The surface covered by the binder, on a bacterial DUF5615 domain-containing protein, comprised two helical segments, a short strand and adjoining loops, with hydrophobic side chains set among charged ones. The starting design was a 66-residue helical minibinder. All structures and changes in binding described here came from computation, and none was measured experimentally.

Target sequence: MRILLDEDIPIRFRLHFQKEVNVETVEYRGWKGLKNGALLYAAQEHFDVLVTMDNNIPDQQPLQRFKLSVVILRAPSKRLEDLLKLMPELESILSGLQVGQAVRIYPPE

Starting binder sequence: RRFSPEELAVIEELLDEAEEGDEREAMLAVEHFESHGDEPPELPEHRRAVRRFLRRVARRLARRRQ

In silico complex, binder last:
């Protein structure tokens, strides 16, 4: 499973994955600043999942045309501690993701 | 490639001491090393970041061993 973290994800978030998965960042790939369509087009050839905080992607992009899944983290802020509360659910859903699917993850409670 | 426990302890110390710009370079180097090991990064700016960070790790390890 190959995971790409969008540029809005705090860079230390990558360190907290417990499962043995390949996780890269948009910055490491040199894709910082790409608009969502260009990002999805580039990412689909190298990654299975895009993780982002951009809630608008499913409404902007025809995800069924792309070869990856999108997970949207709906945290109360961009702070690492708030995003880490979503990690257990994020890792639990990875095996069930379908190509072209968008999944939103919300804080527990 | 995985870092040894001693290397990880040093890396964590350096990340905790880093200002935002240095933290970004350190995280790129960690990401590169875990994904690709000793292979040079494709992007020139990543090559500099990896080199700088690994030198800092080596210097800190050397001091801890003295």
């Amino acid at each position: 499973m190959r995971i790409l973290l969008d540029e809005d994800i705090p860079i230390r978030f990558r360190l907290h994955f417990q499962k043995e998965v390949n996780v890269e960042t948009v910055e490491y790939r040199g894709w910082k600043g790409l608009k969502n369509g260009a990002l999805l087009y580039a990412a689909q050839e190298h990654f299975d999942v895009l993780v982002t905080m951009d809630n608008n992607i499913p409404d902007q992009q025809p995800l069924q045309r792309f070869k990856l899944s999108v997970v949207i983290l709906r945290a109360p802020s961009k702070r690492l501690e708030d995003l880490l509360k979503l990690m257990p659910e994020l890792e639990s859903i990875l095996s069930g993701l379908q190509v072209g699917q968008a999944v939103r993850i919300y804080p527990p409670e | 490639r995985r870092f040894s426990p001693e290397e990880l302890a040093v890396i964590e110390e350096l990340l905790d001491e880093a200002e935002e710009g240095d933290e970004r370079e350190a995280m790129l180097a960690v990401e590169h090393f875990e994904s690709h090991g000793d292979e040079p990064p494709e992007l020139p700016e990543h090559r500099r970041a990896v080199r700088r960070f690994l030198r800092r790790v080596a210097r800190r390890l050397a001091r801890r061993r003295q």

The binder's second helix made most of the initial contacts. Its Met27 lay against target Ile11, Arg12 and Leu15, its Glu31 hydrogen-bonded to target Thr25, and its Leu28, His32 and His36 gathered around target Tyr28. Binder Asp16 and Glu23 formed salt bridges with target Arg12, while binder Arg24 and Glu34 paired with target Glu27 and Arg14, respectively. Each candidate was made by mutating the best binder so far, termed the template, and was compared with it.

The first candidate changed Leu43 to Asp, in a binder loop that only grazed target Tyr28 and Gly30. The mutation was predicted to stabilize the complex and entered the template. The aspartate made no persistent contact with the target, so the contacts did not explain the gain.

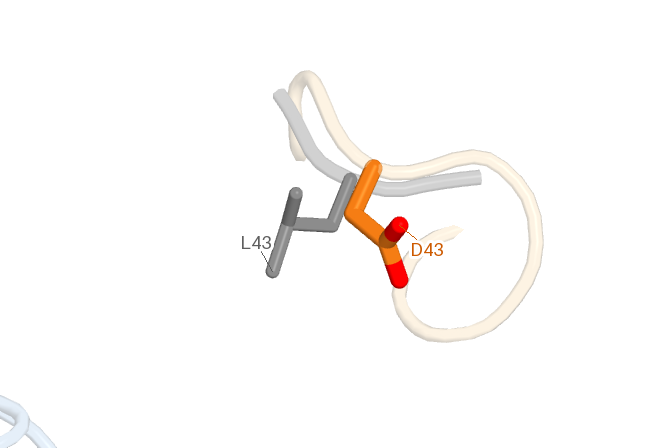
Leu43 to Asp, with the old binder laid onto the new pose and no target residue near enough to draw; close-ups show old side chains in gray, new ones in orange and target residues in blue. In every panel, a dashed line is a polar contact in that particular model; the description keeps to bonds found in a majority of the models.

Four mutations were then combined in the second helix: Arg24 to Gln, Leu28 to Gln, Val30 to Ile and Glu31 to Asp. Arg24 had paired with target Glu27, Leu28 had rested on target Glu27 and Tyr28, and Val30 had brushed target Arg14 and Leu15. Glu31 had bonded to both the backbone and side chain of target Thr25. Strong destabilization was predicted, and the binder could not be placed reliably. A shortened acid at position 31 and a polar group at 28 were plausible causes, although neither was tested alone.

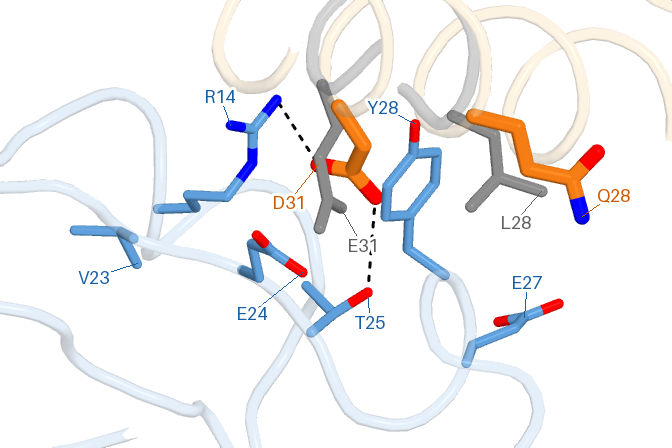
Glu31 to Asp and Leu28 to Gln, with target Arg14, Glu24, Thr25, Glu27 and Tyr28.

Ser35 to Leu altered a second-helix residue that had scarcely reached target Glu24. This candidate was predicted to stabilize the complex and became the template. The leucine packed against target Glu24 and Tyr28, while binder His36 lost its packing on that tyrosine. The larger nonpolar side chain probably covered surface that serine had left exposed.

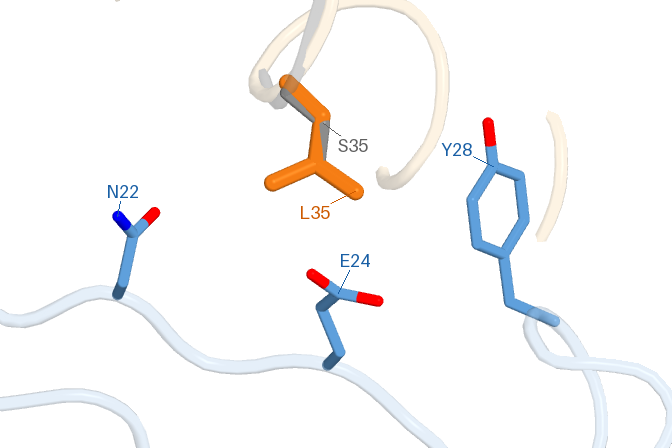
Ser35 to Leu beside target Asn22, Glu24 and Tyr28.

In the first helix, Glu12 to Arg was paired with Leu15 to Phe. The glutamate had lightly touched target Arg12, Leu15 and His16, and the leucine had leaned on target Arg12. The pair was predicted to destabilize the complex severely, leaving no trustworthy binding mode. A positive charge facing the target's arginine, or crowding by the aromatic ring, could have been responsible.

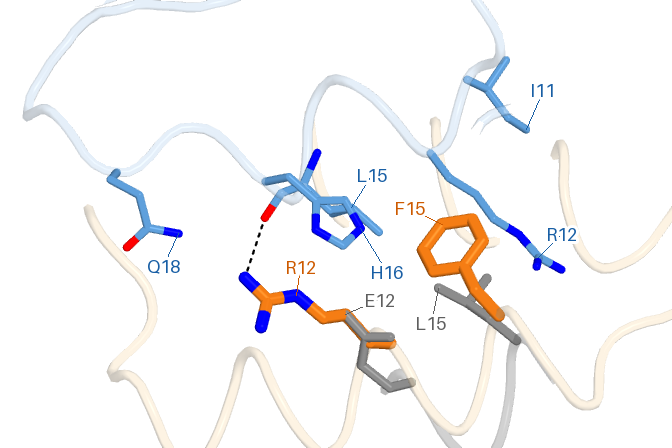
Leu15 to Phe and Glu12 to Arg near target Ile11, Arg12, Leu15 and His16.

The next candidate carried Arg2 to Glu and Glu23 to Asp. Arg2, in the binder's N-terminal loop, had been in marginal contact with target Glu20, and Glu23 had formed a salt bridge with target Arg12. The model predicted a large loss of stability and left the binder's position uncertain. Repulsion from target Glu20 offered one explanation, and the shorter reach of aspartate another.

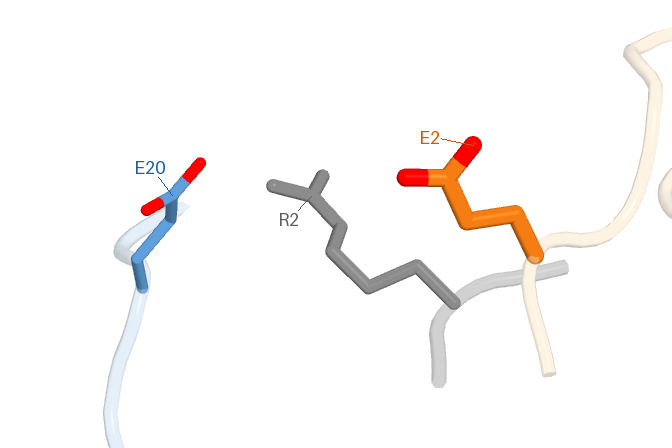
Arg2 to Glu near target Glu20, with the variant laid onto the earlier design's pose.

Pro5 to Asp affected a first-helix position with no lasting target contact. Predicted stability was essentially unchanged, and the template kept its proline. The aspartate also stayed clear of the target, consistent with a position outside the interface.

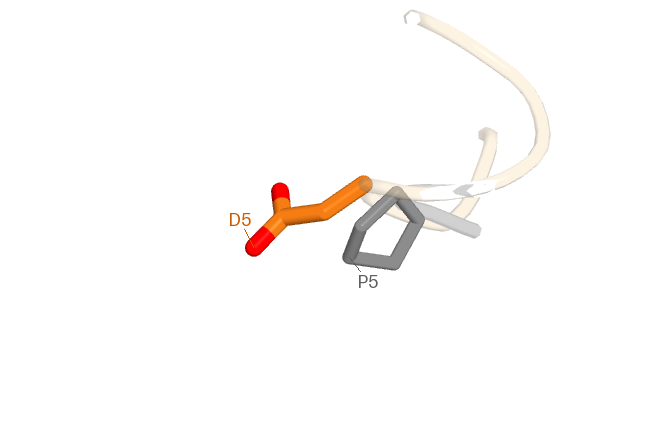
Pro5 to Asp, with no target residue close enough to be drawn.

Another candidate combined Arg2 to Asp, Arg24 to Asn, Leu28 to Met and Leu35 to Asp. The arginines had faced target Glu20 and Glu27, respectively, and both leucines had packed on target Tyr28. Together the mutations were predicted to be highly destabilizing, and no dependable arrangement emerged. The new acids at positions 2 and 35 would have approached target Glu20 and Glu24, suggesting repulsion, but individual effects could not be separated.

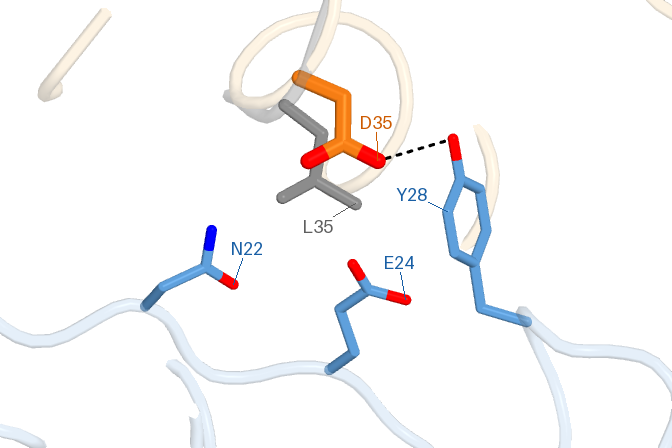
Leu35 to Asp with target Asn22, Glu24 and Tyr28.

Arg2 to Lys and Glu12 to Asp preserved the charges of two binder residues that had only skimmed the target, the former at Glu20 and the latter at Arg12, Leu15 and His16. The complex was predicted to be destabilized. Yet salt bridges appeared from binder Lys2 to target Glu20, from binder Asp12 to target Arg12 and from binder Glu31 to target Arg14. These contacts did not account for the loss, and showed that additional ion pairs need not improve a design.

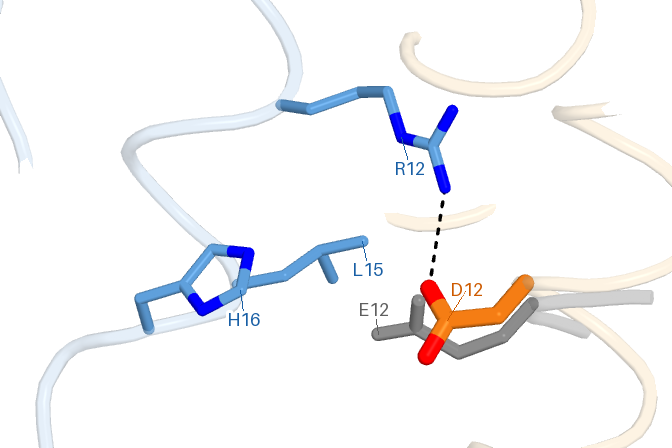
Glu12 to Asp with target Arg12, Leu15 and His16.

Glu23 to Gln removed the charge from a second-helix residue that had packed and paired with target Arg12. Little change in stability was predicted, and the mutation was not retained. The glutamine hardly met the arginine, while binder Glu12 gained a hydrogen bond to target His16. The salt bridge appeared dispensable, perhaps because binder Asp16 also paired with that arginine.

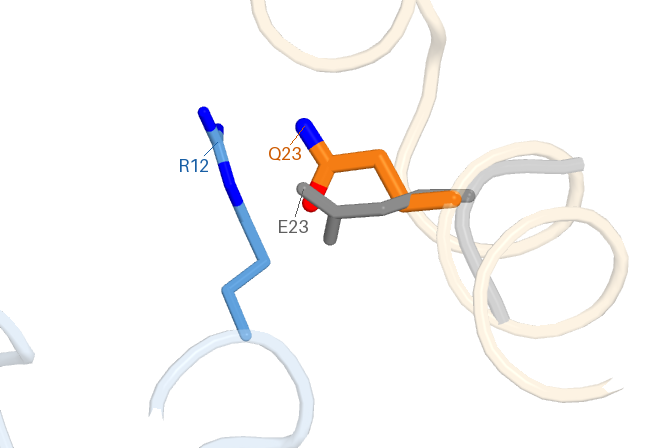
Glu23 to Gln next to target Arg12.

In the third helix, His46 to Leu replaced a residue lying against target Tyr28. Stabilization was predicted, and the mutation was carried forward. The leucine met the same tyrosine, so the benefit may have come from offering the ring a less polar neighbor.

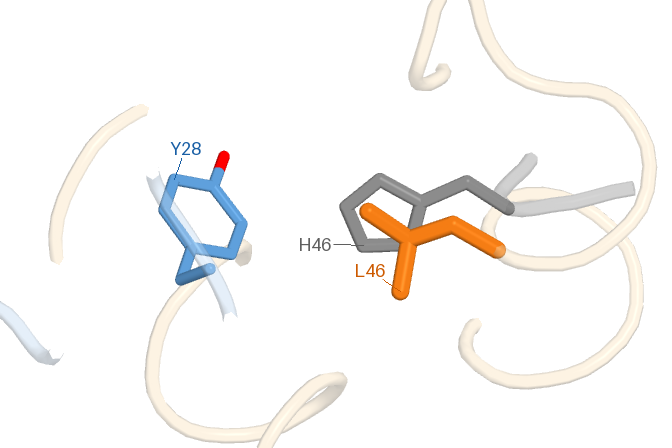
His46 to Leu next to target Tyr28.

The following candidate contained Glu23 to Asn, Met27 to Pro, Leu28 to Met and Glu31 to Ala. In that order, these second-helix residues had engaged target Arg12, the target's Ile11 and Leu15 patch, target Tyr28 and target Thr25. The set was predicted to destabilize the complex greatly, and the model found no convincing placement. Proline could have disrupted the helix and alanine could not reproduce the glutamate's hydrogen bonds, though no single cause was isolated.

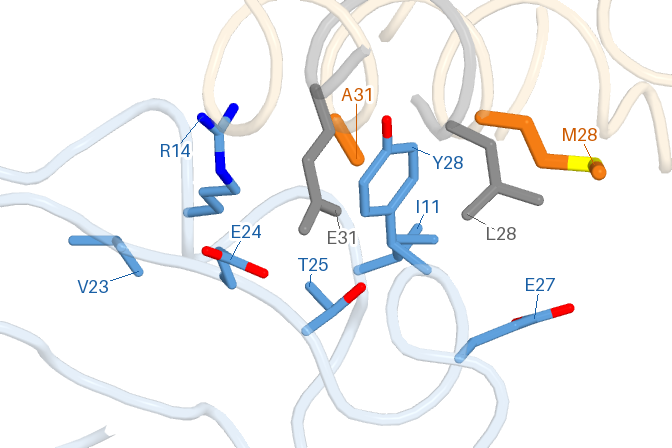
Glu31 to Ala and Leu28 to Met near target Arg14, Thr25, Glu27 and Tyr28, with the variant laid onto the earlier design's pose.

Arg24 to Leu was tested with Phe33 to His, also in the second helix. The arginine had paired with target Glu27 while lying near the like charge of target Lys32, and the phenylalanine had made no steady contact. This pair was predicted to stabilize the complex and joined the template. Leu24 packed on target Ile11 and Glu27, binder Glu23 also reached Ile11, and His33 remained off the interface. Nonpolar packing may have compensated for the lost salt bridge, but the credit could not be assigned to either mutation.

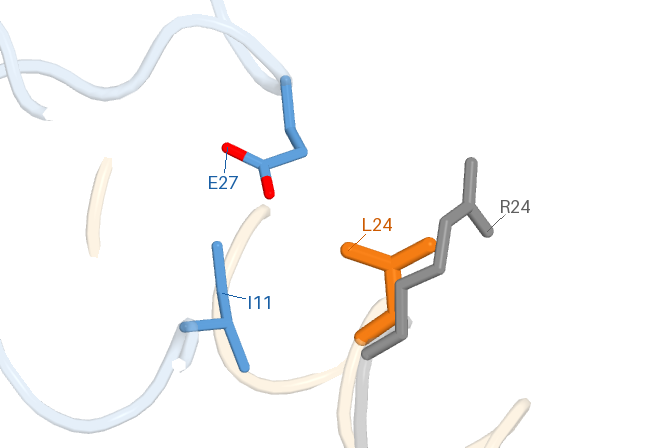
Arg24 to Leu with target Ile11 and Glu27.

Glu19 to Asp shortened a binder loop residue that had not engaged the target. The prediction was neutral, and the template stayed as it was. The aspartate likewise found no partner, which fitted the lack of effect.

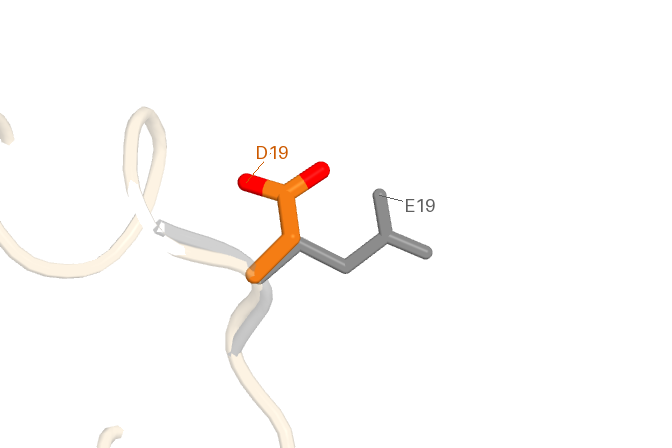
Glu19 to Asp, with no target residue within drawing range.

Arg2 to Trp and Asp16 to Tyr introduced aromatic rings. In this template Arg2 rested on target Glu20, and Asp16, in the first helix, formed a salt bridge with target Arg12. Marked destabilization was predicted. The tryptophan held no steady contact and the tyrosine only grazed target Arg12, which also lost its salt bridge to binder Glu12. Binder Leu15 exchanged packing on that arginine for a backbone hydrogen bond, and binder Glu31 paired with target Arg14. Weaker charge complementarity around target Arg12 was a likely contributor.

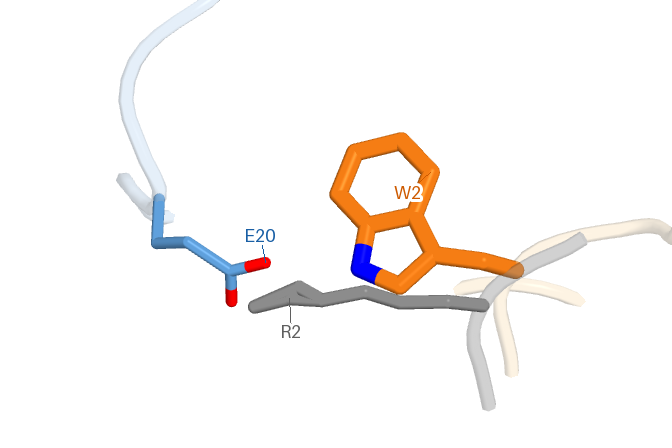
Arg2 to Trp near target Glu20.

Ile11 to Phe enlarged a residue of the binder's first helix that had just touched target Leu15. This single mutation was predicted to destabilize the complex sharply. The ring made no sustained target contact, and binder Leu24 lost its packing on target Ile11, although binder Glu31 gained a salt bridge with target Arg14. The bulkier residue may have disturbed how the binder's helices fitted together.

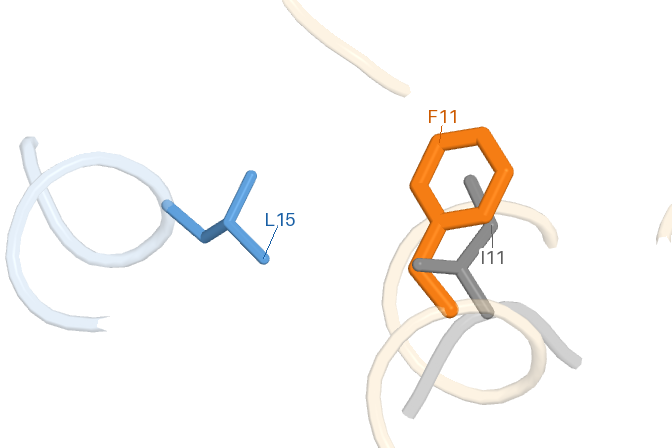
Binder Ile11 to Phe near target Leu15.

Val30 to Pro fell within the second helix, at the fringe of target Arg14 and Leu15. The predicted destabilization was large, with no credible bound position. Since the valine had contributed little contact, the probable cause lay in the backbone, where proline lacks the amide hydrogen needed for helical bonding.

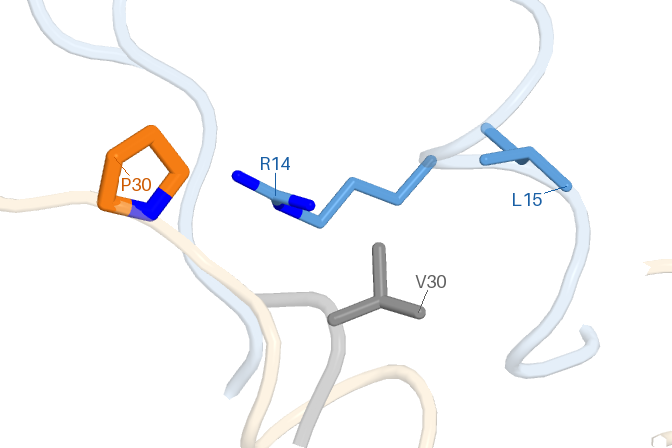
Val30 to Pro near target Arg14 and Leu15, with the variant laid onto the earlier design's pose.

A further candidate brought together Glu19 to Asp, Glu23 to Val, Leu24 to Arg and Phe53 to Ile. Glu23 had touched target Ile11 and paired with target Arg12, and Leu24 had packed on target Ile11 and Glu27. Neither Glu19 nor the third-helix Phe53 had held a target contact. The combination was predicted to stabilize the complex and was adopted as the template. Val23 packed on target Arg12, and the restored Arg24 regained its salt bridge with target Glu27, again near target Lys32. Asp19 and Ile53 stayed off the interface. Asp19 alone had been neutral, so the gain probably involved the other mutations, whose shares remained unresolved.

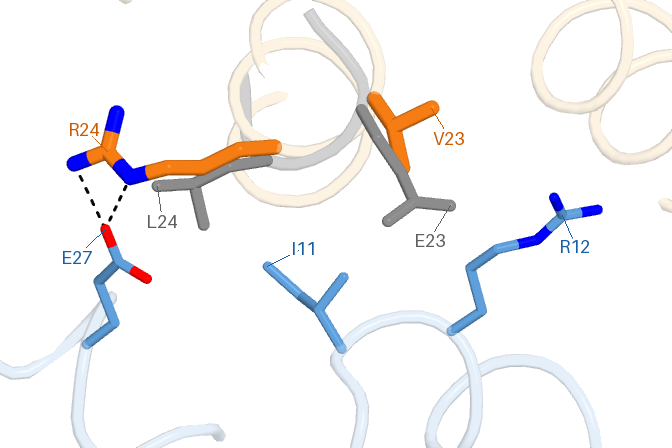
Leu24 to Arg and Glu23 to Val with target Ile11, Arg12 and Glu27.

Leu46 to Ile changed a third-helix residue that by then only brushed target Tyr28. It was predicted to destabilize the complex and was discarded. Isoleucine made similarly faint contact, so the interface offered no clear explanation, although β-branched residues generally suit helices less well than leucine.

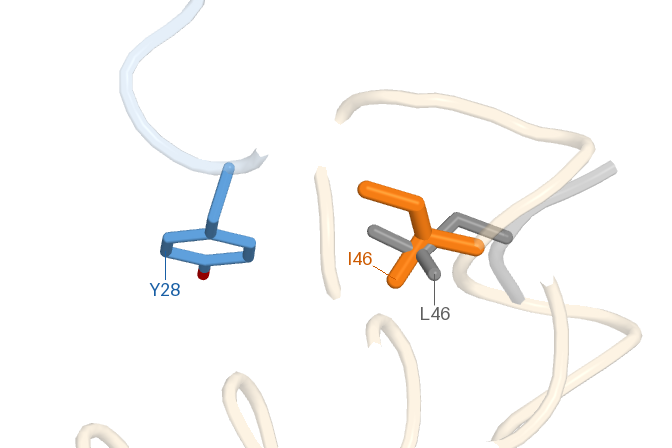
Leu46 to Ile beside target Tyr28.

The best design was therefore the template carrying Glu19 to Asp, Glu23 to Val, Phe33 to His, Ser35 to Leu, Leu43 to Asp, His46 to Leu and Phe53 to Ile. It was predicted to form a far more stable complex than the starting binder, with a confidently modelled interface.

Final binder sequence: RRFSPEELAVIEELLDEADEGDVREAMLAVEHHELHGDEPPEDPELRRAVRRILRRVARRLARRRQ

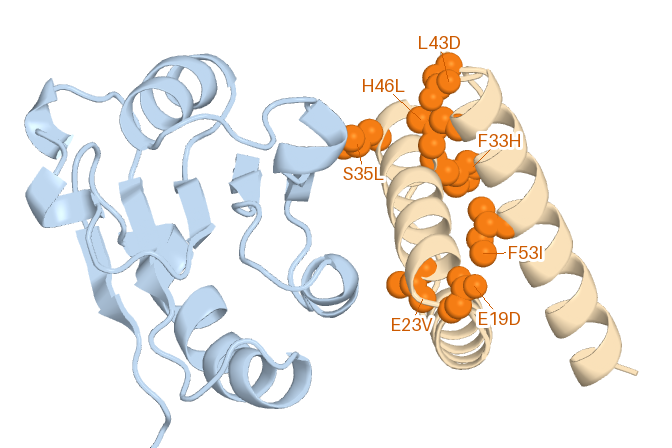
The whole final complex, with the target in pale blue, the binder in pale orange and side chains that differ from the start as orange spheres.

Overall, the predictions favored an intact second helix bearing Met27 against target Ile11, Arg12 and Leu15, and Glu31 within hydrogen-bonding reach of target Thr25, although neither residue was mutated alone. Around target Tyr28, they favored leucine at binder positions 35 and 46, alongside the retained Leu28 and the hydrogen-bonding His32 and His36. Complementary charges completed the best design: binder Glu12 and Asp16 at target Arg12, binder Glu34 at target Arg14, and binder Arg2 near target Glu20. Position 23 did not require an acid, and position 24 accommodated either arginine or leucine against target Glu27. The predictions disfavored proline in the second helix, an aromatic ring at binder position 11, isoleucine at 46, and combinations that placed like charges opposite the target or stripped acids from around its Arg12.